# Changing a nanobody's interface with an HPt domain

The starting design was a nanobody (VHH) modelled against a largely helical surface of an HPt domain-containing protein from Bacteroidota.

Target sequence: MDDKNNLIDLTYLNEISDGSNELIHDLIHLFFVQIPEYQAALNDLHDKKDWFNLGRMAHKAKAAILMVGMQELAQELKKLEENAKEEKNIHEYKEIIVKFVRDSNAAIKELQEIKNKL

Starting nanobody: QVQLQESGGGLVQAGGSLRLSCAASGSPSSVNLMGWYRQAPGKEREFVAAINSYRTTPYRDSVKGRFTISRDNAKNTVYLQMNSLKPEDTAVYYCAALAQSDDGFALYWGQGTQVTVSS

Structure prediction before any mutation:
């Protein structure tokens, strides 16, 4: 059994929390609340073809993903943000959103395991 | 682009109270979390209390029940009510904000306000 679900890098969260388990619990909870909202918003804005606001939402999703150290997904969201601002490569947007939903759901599962060990 | 200004520090006798304020300016609408850290001379900075946009308020164990964090969204201001102060609470108290930026999250810091608790 390998550790394919090691998506999370806690370096930034540990820096912010400064050794406080209560604060790191709160930051993880914030991620749990925000990610479903971002998932729904990204899909809704894509369905509505609201490319400008899709880019702005991708920016917010990128920030949350960086907080938990998911650099590859953050780069995909950066592409979405930048391309949506200029309405470039529209056919690629859905693929990035699908990847975000899949990987952020996996991140939630991994973060739940981390939180349980604290 | 968040600027933080602390106020309310000072000298107080043990058992006394102080209320710290931190006013946020710039683009605070993207702030996910505001809070307080403190640093005593010769010690590492330590977390004290925070309040997030969903109004959850984590506290350092040693201040629970004595300190209360609150937020006035209309003023973009966070308060730390510090009751039953002890000499070990003596430190520079820094306001901090975790806010979204163009390149991810950024942790913004105020310049600090001194709290001194005398015996």
């Amino acid at each position: 059994m390998d550790d394919k679900n090691n998506l999370i890098d806690l370096t930034y969260l540990n820096e912010i929390s400064d050794g406080s388990n209560e604060l790191i619990h709160d930051l993880i909870h914030l991620f749990f609340v925000q990610i479903p909202e971002y998932q729904a918003a990204l899909n809704d804005l894509h369905d509505k073809k609201d490319w400008f606001n899709l880019g702005r939402m991708a920016h917010k999703a990128k920030a949350a993903i960086l907080m938990v150290g998911m650099q590859e997904l953050a780069q995909e969201l950066k592409k979405l943000e930048e391309n949506a601002k200029e309405e470039k490569n529209i056919h690629e947007y859905k693929e990035i959103i699908v990847k975000f939903v899949r990987d952020s759901n996996a991140a939630i599962k991994e973060l739940q395991e981390i939180k349980n060990k604290l | 682009q968040v600027q933080l200004q602390e106020s309310g520090g000072g000298l107080v006798q043990a058992g006394g109270s102080l209320r710290l304020s931190c006013a946020a300016s710039g683009s605070p609408s993207s702030v996910n979390l505001m809070g307080w850290y403190r640093q005593a001379p010769g010690k590492e900075r330590e977390f004290v209390a925070a309040i997030n946009s969903y109004r959850t308020t984590p506290y350092r164990d040693s201040v629970k029940g004595r300190f209360t964090i609150s937020r006035d969204n209309a003023k973009n201001t966070v308060y730390l009510q510090m009751n039953s102060l002890k000499p070990e609470d003596t430190a520079v108290y820094y306001c901090a904000a975790l806010a979204q930026s163009d390149d991810g999250f950024a942790l913004y810091w105020g310049q600090g306000t001194q709290v001194t608790v005398s015996s």

Every structure and binding outcome here was computed, not measured. Numbering is sequential along each chain and follows no antibody scheme.

The nanobody's CDR2 lay along the target helix from E22 to E37, while CDR1 touched target L27 and CDR3 covered target Y12, I16, A63 and M67. In the framework, Y37 hydrogen-bonded to the backbone of target I16, and F47 rested against target S20 and L23. Each mutant was made from, and compared with, the best nanobody so far, called the incumbent.

## N32Q and F105L

Together, N32Q and F105L ranked higher and were kept. In CDR1, asparagine had only grazed target L30 and Q34, whereas the longer glutamine hydrogen-bonded to Q34. In CDR3, leucine kept phenylalanine's contacts with target Y12 and M67, traded A63 for L66, and bonded to Y12 through its backbone. Neither change can be credited alone.

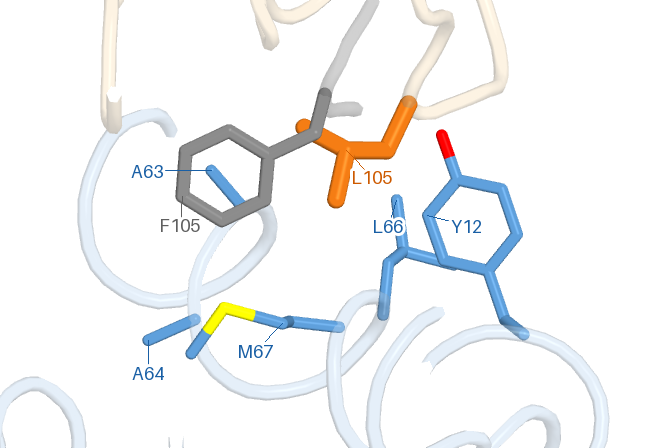
F105L is shown with the old side chain gray, the new one orange, and target Y12, A63, L66 and M67 blue. The close-ups each come from a single predicted structure, whose polar contacts are dashed; some don't hold up in repeat predictions, and the text doesn't count them.

## P58T

P58T ranked far lower and was dropped. This CDR2 proline had nestled against target E22, L23 and D26. The mutant could not be placed reliably, so its contacts offer no explanation.

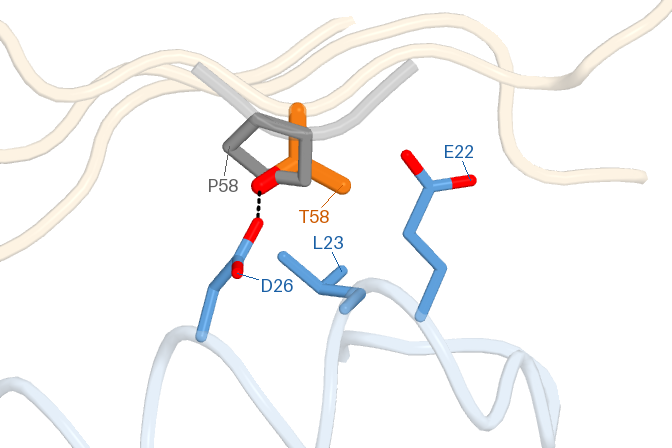
P58T is shown beside target E22, L23 and D26.

## Q100L and G104T

The modelled interaction got stronger with Q100L and G104T, and both CDR3 changes were carried forward. Leucine gave up glutamine's hydrogen bonds to target H59 but still lay against H59 and A63. Threonine found no lasting partner. Nearby, binder D103 gained a salt bridge to target K62 and contact with K78, so the benefit may have been partly indirect.

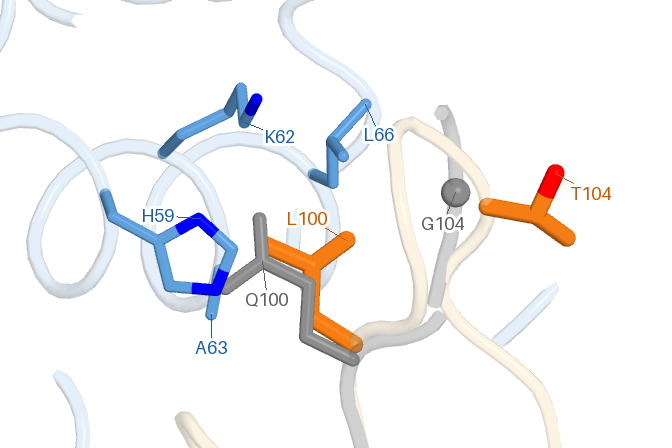
Q100L and G104T appear with target H59, K62, A63 and L66.

## S29D

S29D was predicted to bind better and became the incumbent. The CDR1 serine had hydrogen-bonded to target H59. Aspartate instead formed a salt bridge with target R56, suggesting that a carboxylate suited this basic neighborhood.

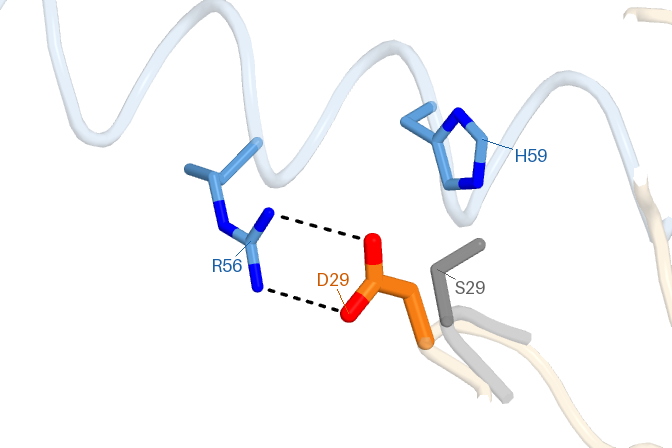
S29D is drawn with target R56 and H59.

## N52L

N52L was computed to be strongly unfavorable and was discarded. In CDR2, asparagine had hydrogen-bonded to target D26. Leucine touched target D26, L27 and L30, but probably covered the carboxylate without offering it a polar partner. Binder D29 also lost its salt bridge.

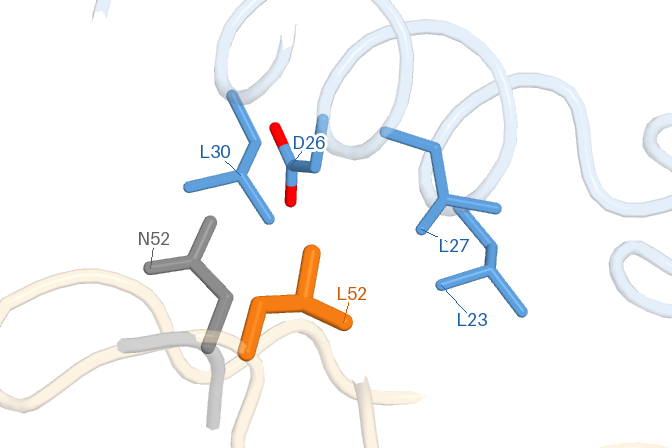
N52L appears among target L23, D26, L27 and L30.

## P58N

P58N weakened the modelled interaction, so proline stayed. Asparagine touched target L23 and hydrogen-bonded to D26, but left E22. Binder T56 and Y59 lost their hydrogen bonds to that helix, and binder D29 its salt bridge. These losses may have outweighed the new bond.

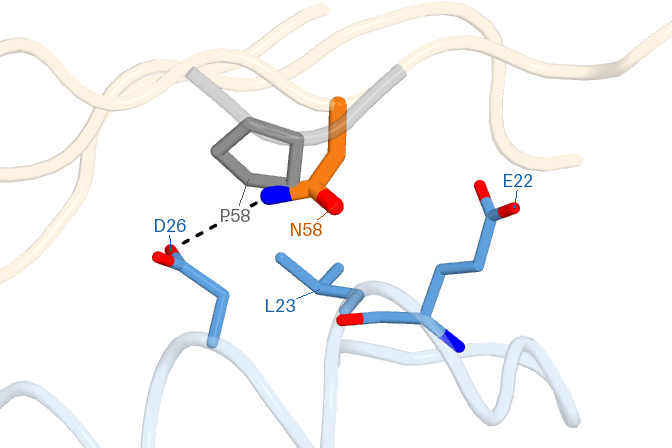
P58N is shown with target E22, L23 and D26.

## D29I

The D29I mutant ranked lower and was set aside. Isoleucine leaned on target H59 but could not replace the salt bridge to R56, consistent with a preference for polar chemistry here. The backbone bond from binder Y59 to target E22 also disappeared.

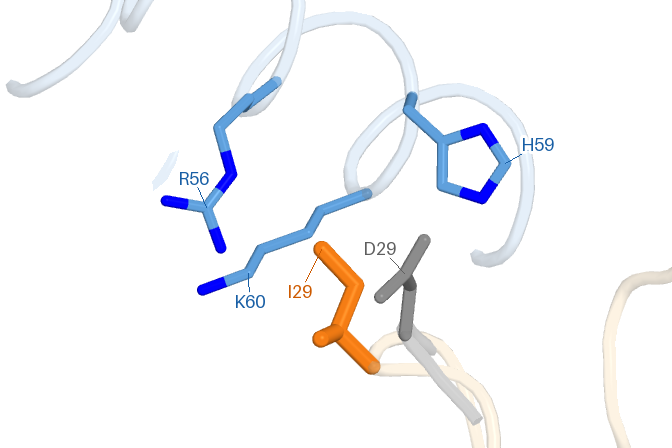
D29I is drawn near target R56, H59 and K60.

## S30V

S30V strengthened the modelled interaction and was retained. The CDR1 serine had scarcely reached target H59 and A63, while valine settled against K60 and A63, plausibly burying more nonpolar surface. Binder D29 exchanged its salt bridge with target R56 for a hydrogen bond to H59, so that bridge appeared dispensable.

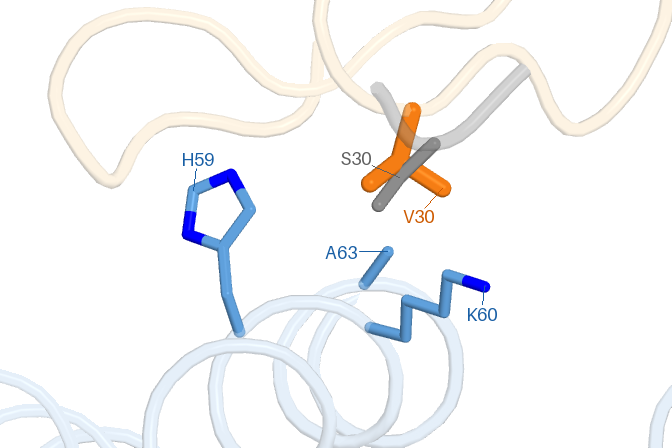
S30V appears beside target H59, K60 and A63.

## Y59I and L100I

Combining Y59I with L100I was computed to be unfavorable, and neither was kept. In CDR2, position 59 lost its backbone hydrogen bond to target E22, and binder K64 lost its salt bridge to the same residue. In CDR3, isoleucine added target K62 to leucine's contacts. The cost may have arisen around target E22, but the changes were not separated.

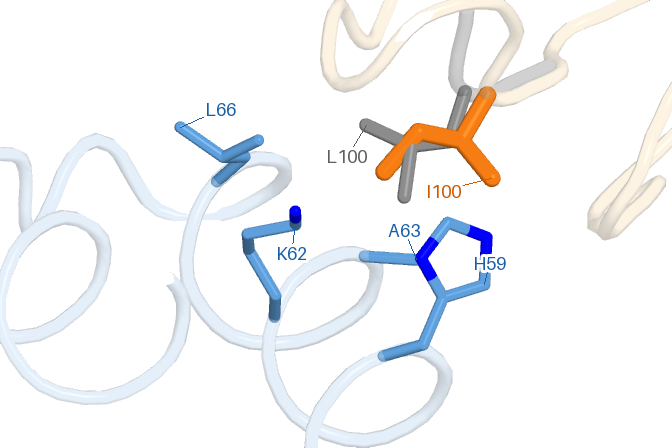
L100I is shown with target H59, K62, A63 and L66.

## L98Y

L98Y was predicted to bind far worse and was rejected. The CDR3 leucine had touched target Y12 and I16, whereas tyrosine touched I16 and M67. Binder L105 also lost its packing against target Y12, suggesting that the larger ring disturbed the loop's fit.

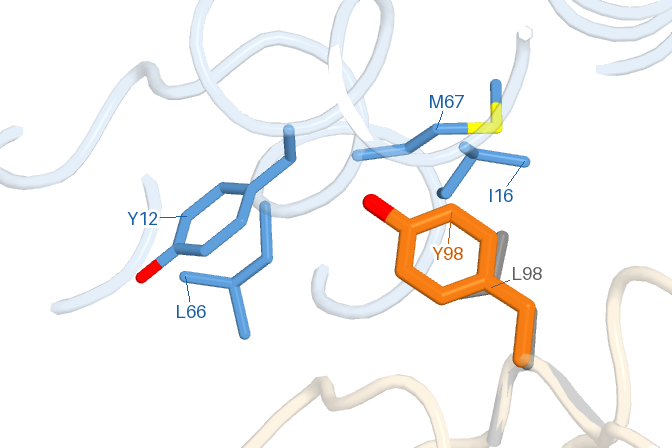
L98Y is drawn among target Y12, I16, L66 and M67.

## L33F and P58T

L33F with P58T ranked about level with the incumbent, which stayed. In CDR1, phenylalanine kept target L27 and exchanged L23 for I16. Of proline's partners, threonine retained only target E22. P58T alone had fared far worse in an earlier incumbent, so its effect seemed to depend on the surrounding sequence.

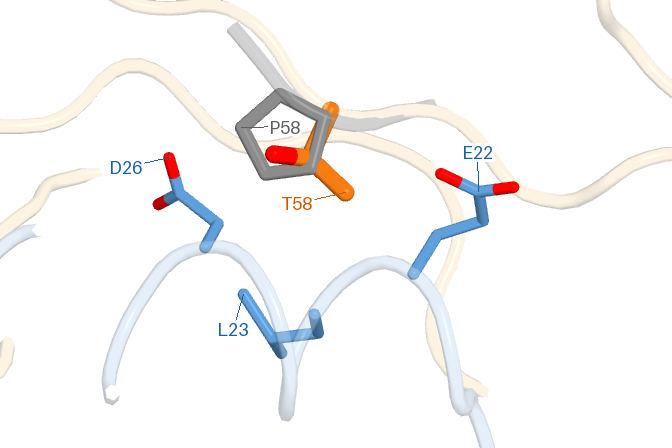
P58T appears next to target E22, L23 and D26.

## L105Y and A106F

The modelled interaction became much weaker with L105Y and A106F, and both were dropped. Tyrosine kept leucine's partners and hydrogen-bonded to the backbone of target A63, while both new residues bonded through their backbones to target Y12. However, binder V30, Q32 and L33 lost contact with target K60, A63 and L23, respectively. Extra bulk in CDR3 may have unseated CDR1.

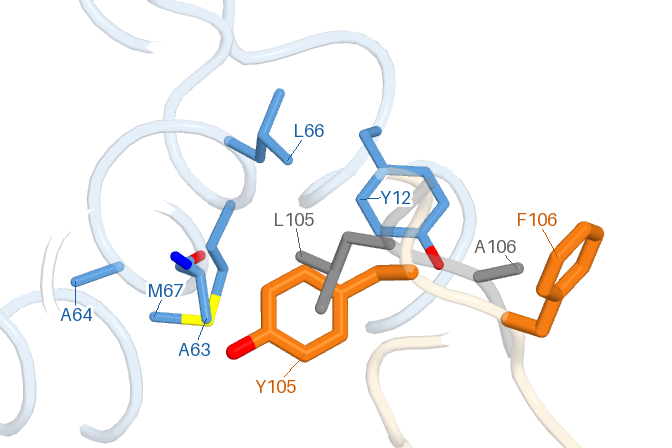
L105Y and A106F are shown with target Y12, A63, L66 and M67.

## Y59H and L100E

Y59H plus L100E ranked far lower and went no further. The new histidine lost tyrosine's backbone bond to target E22. Glutamate formed a salt bridge with target K62 but gave up leucine's packing on target H59 and A63, and CDR1 lost contacts too. The added charge pair apparently could not compensate.

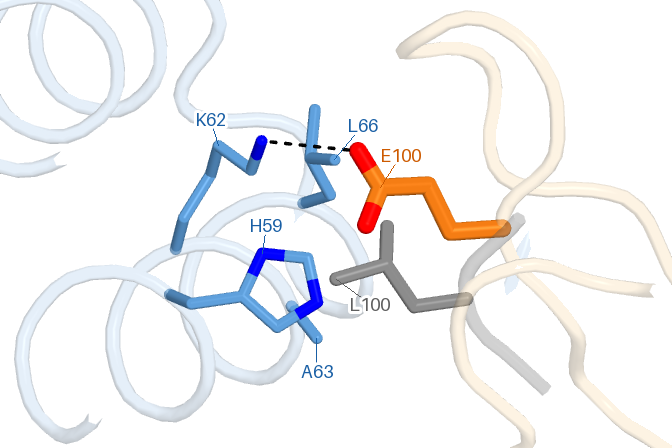
L100E is drawn beside target H59, K62, A63 and L66.

## Q32P

Q32P was computed to be highly unfavorable, so glutamine remained. It had touched target L30 and A63 and hydrogen-bonded to Q34, while proline merely brushed L30. Proline's short reach, lack of a hydrogen-bond donor and constrained backbone could all have contributed.

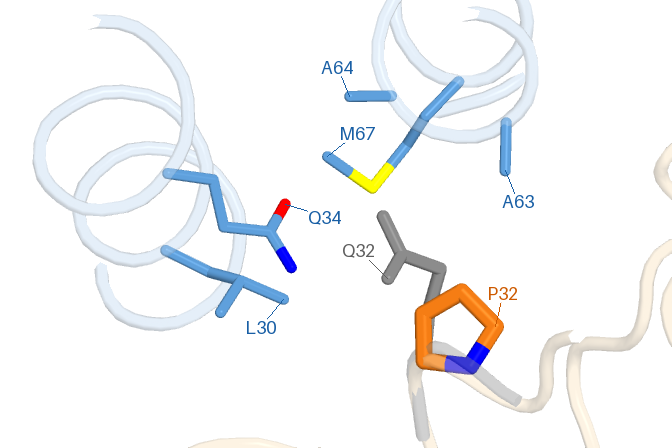
Q32P appears with target L30, Q34, A63 and M67.

## P58Y and D103Y

The mutant carrying P58Y and D103Y was predicted to bind much worse and was discarded. It removed both the proline lying against target E22, L23 and D26 and the CDR3 charge paired with target K62 and K78. No trustworthy bound structure emerged, leaving the cause uncertain.

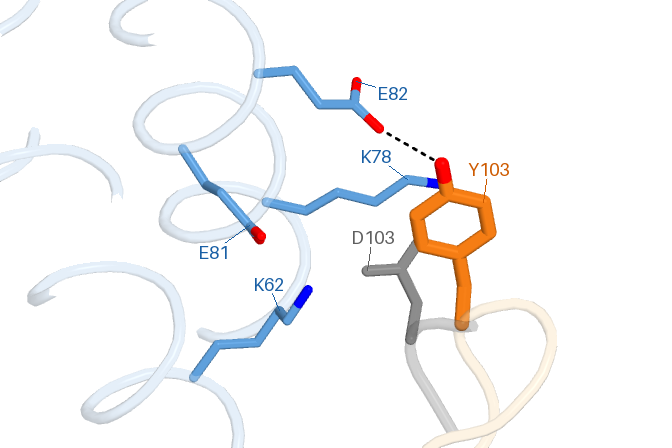
D103Y is shown near target K62, K78, E81 and E82.

## L33F, D102G and A106R

L33F, D102G and A106R together ranked higher and were adopted. Phenylalanine kept target L27 but lost L23. In CDR3, glycine skimmed target H59 and K62 where aspartate had lacked a stable contact, and arginine, like alanine, hardly reached target Y12. Binder L107 gained contact with target I16, while binder K64 lost its salt bridge. These shifts do not clearly explain the gain.

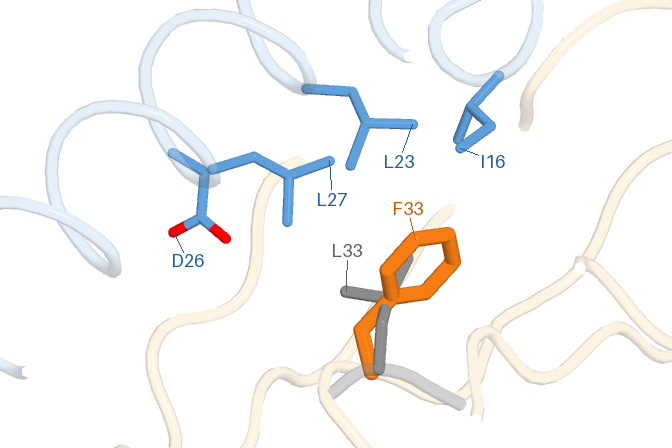
L33F is drawn with target I16, L23, D26 and L27.

## The resulting design

That mutant was the best overall, with a confidently predicted interface, and ranked far above the start. It carried S29D, S30V, N32Q, L33F, Q100L, D102G, G104T, F105L and A106R.

Final nanobody: QVQLQESGGGLVQAGGSLRLSCAASGSPDVVQFMGWYRQAPGKEREFVAAINSYRTTPYRDSVKGRFTISRDNAKNTVYLQMNSLKPEDTAVYYCAALALSGDTLRLYWGQGTQVTVSS

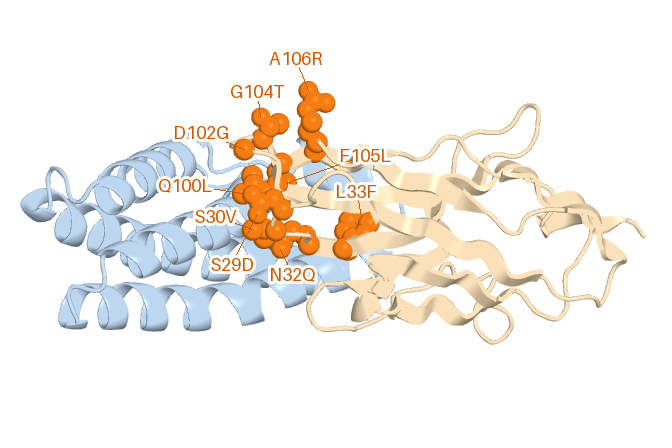
The final complex shows the target in pale blue and the binder in pale orange, with changed side chains as orange spheres.

## What this target wants from a binder

The predictions favor moderately sized nonpolar side chains over target Y12, I16, A63, L66 and M67, supplied by binder V30, L98, L100 and L105. Along the target helix from E22 to E37, they favor hydrogen-bonding amides, with binder N52 facing target D26 and binder Q32 facing target Q34. Binder F33, Y54 and P58 provided packing on that helix, although Y54 was never varied. Near the target's basic residues, the best design used aspartates: binder D29 beside target H59, and binder D103 paired with target K62 and K78.

The predictions argue against nonpolar replacements at binder positions 29, 32 and 52, and against tyrosine at 98. Replacing binder P58 was risky, though sometimes tolerated. Aromatics at 105 and 106, glutamate at 100 and loss of the charge at 103 also look unpromising, but that evidence came from combined changes. Above all, a new contact was often not enough when established contacts elsewhere were lost.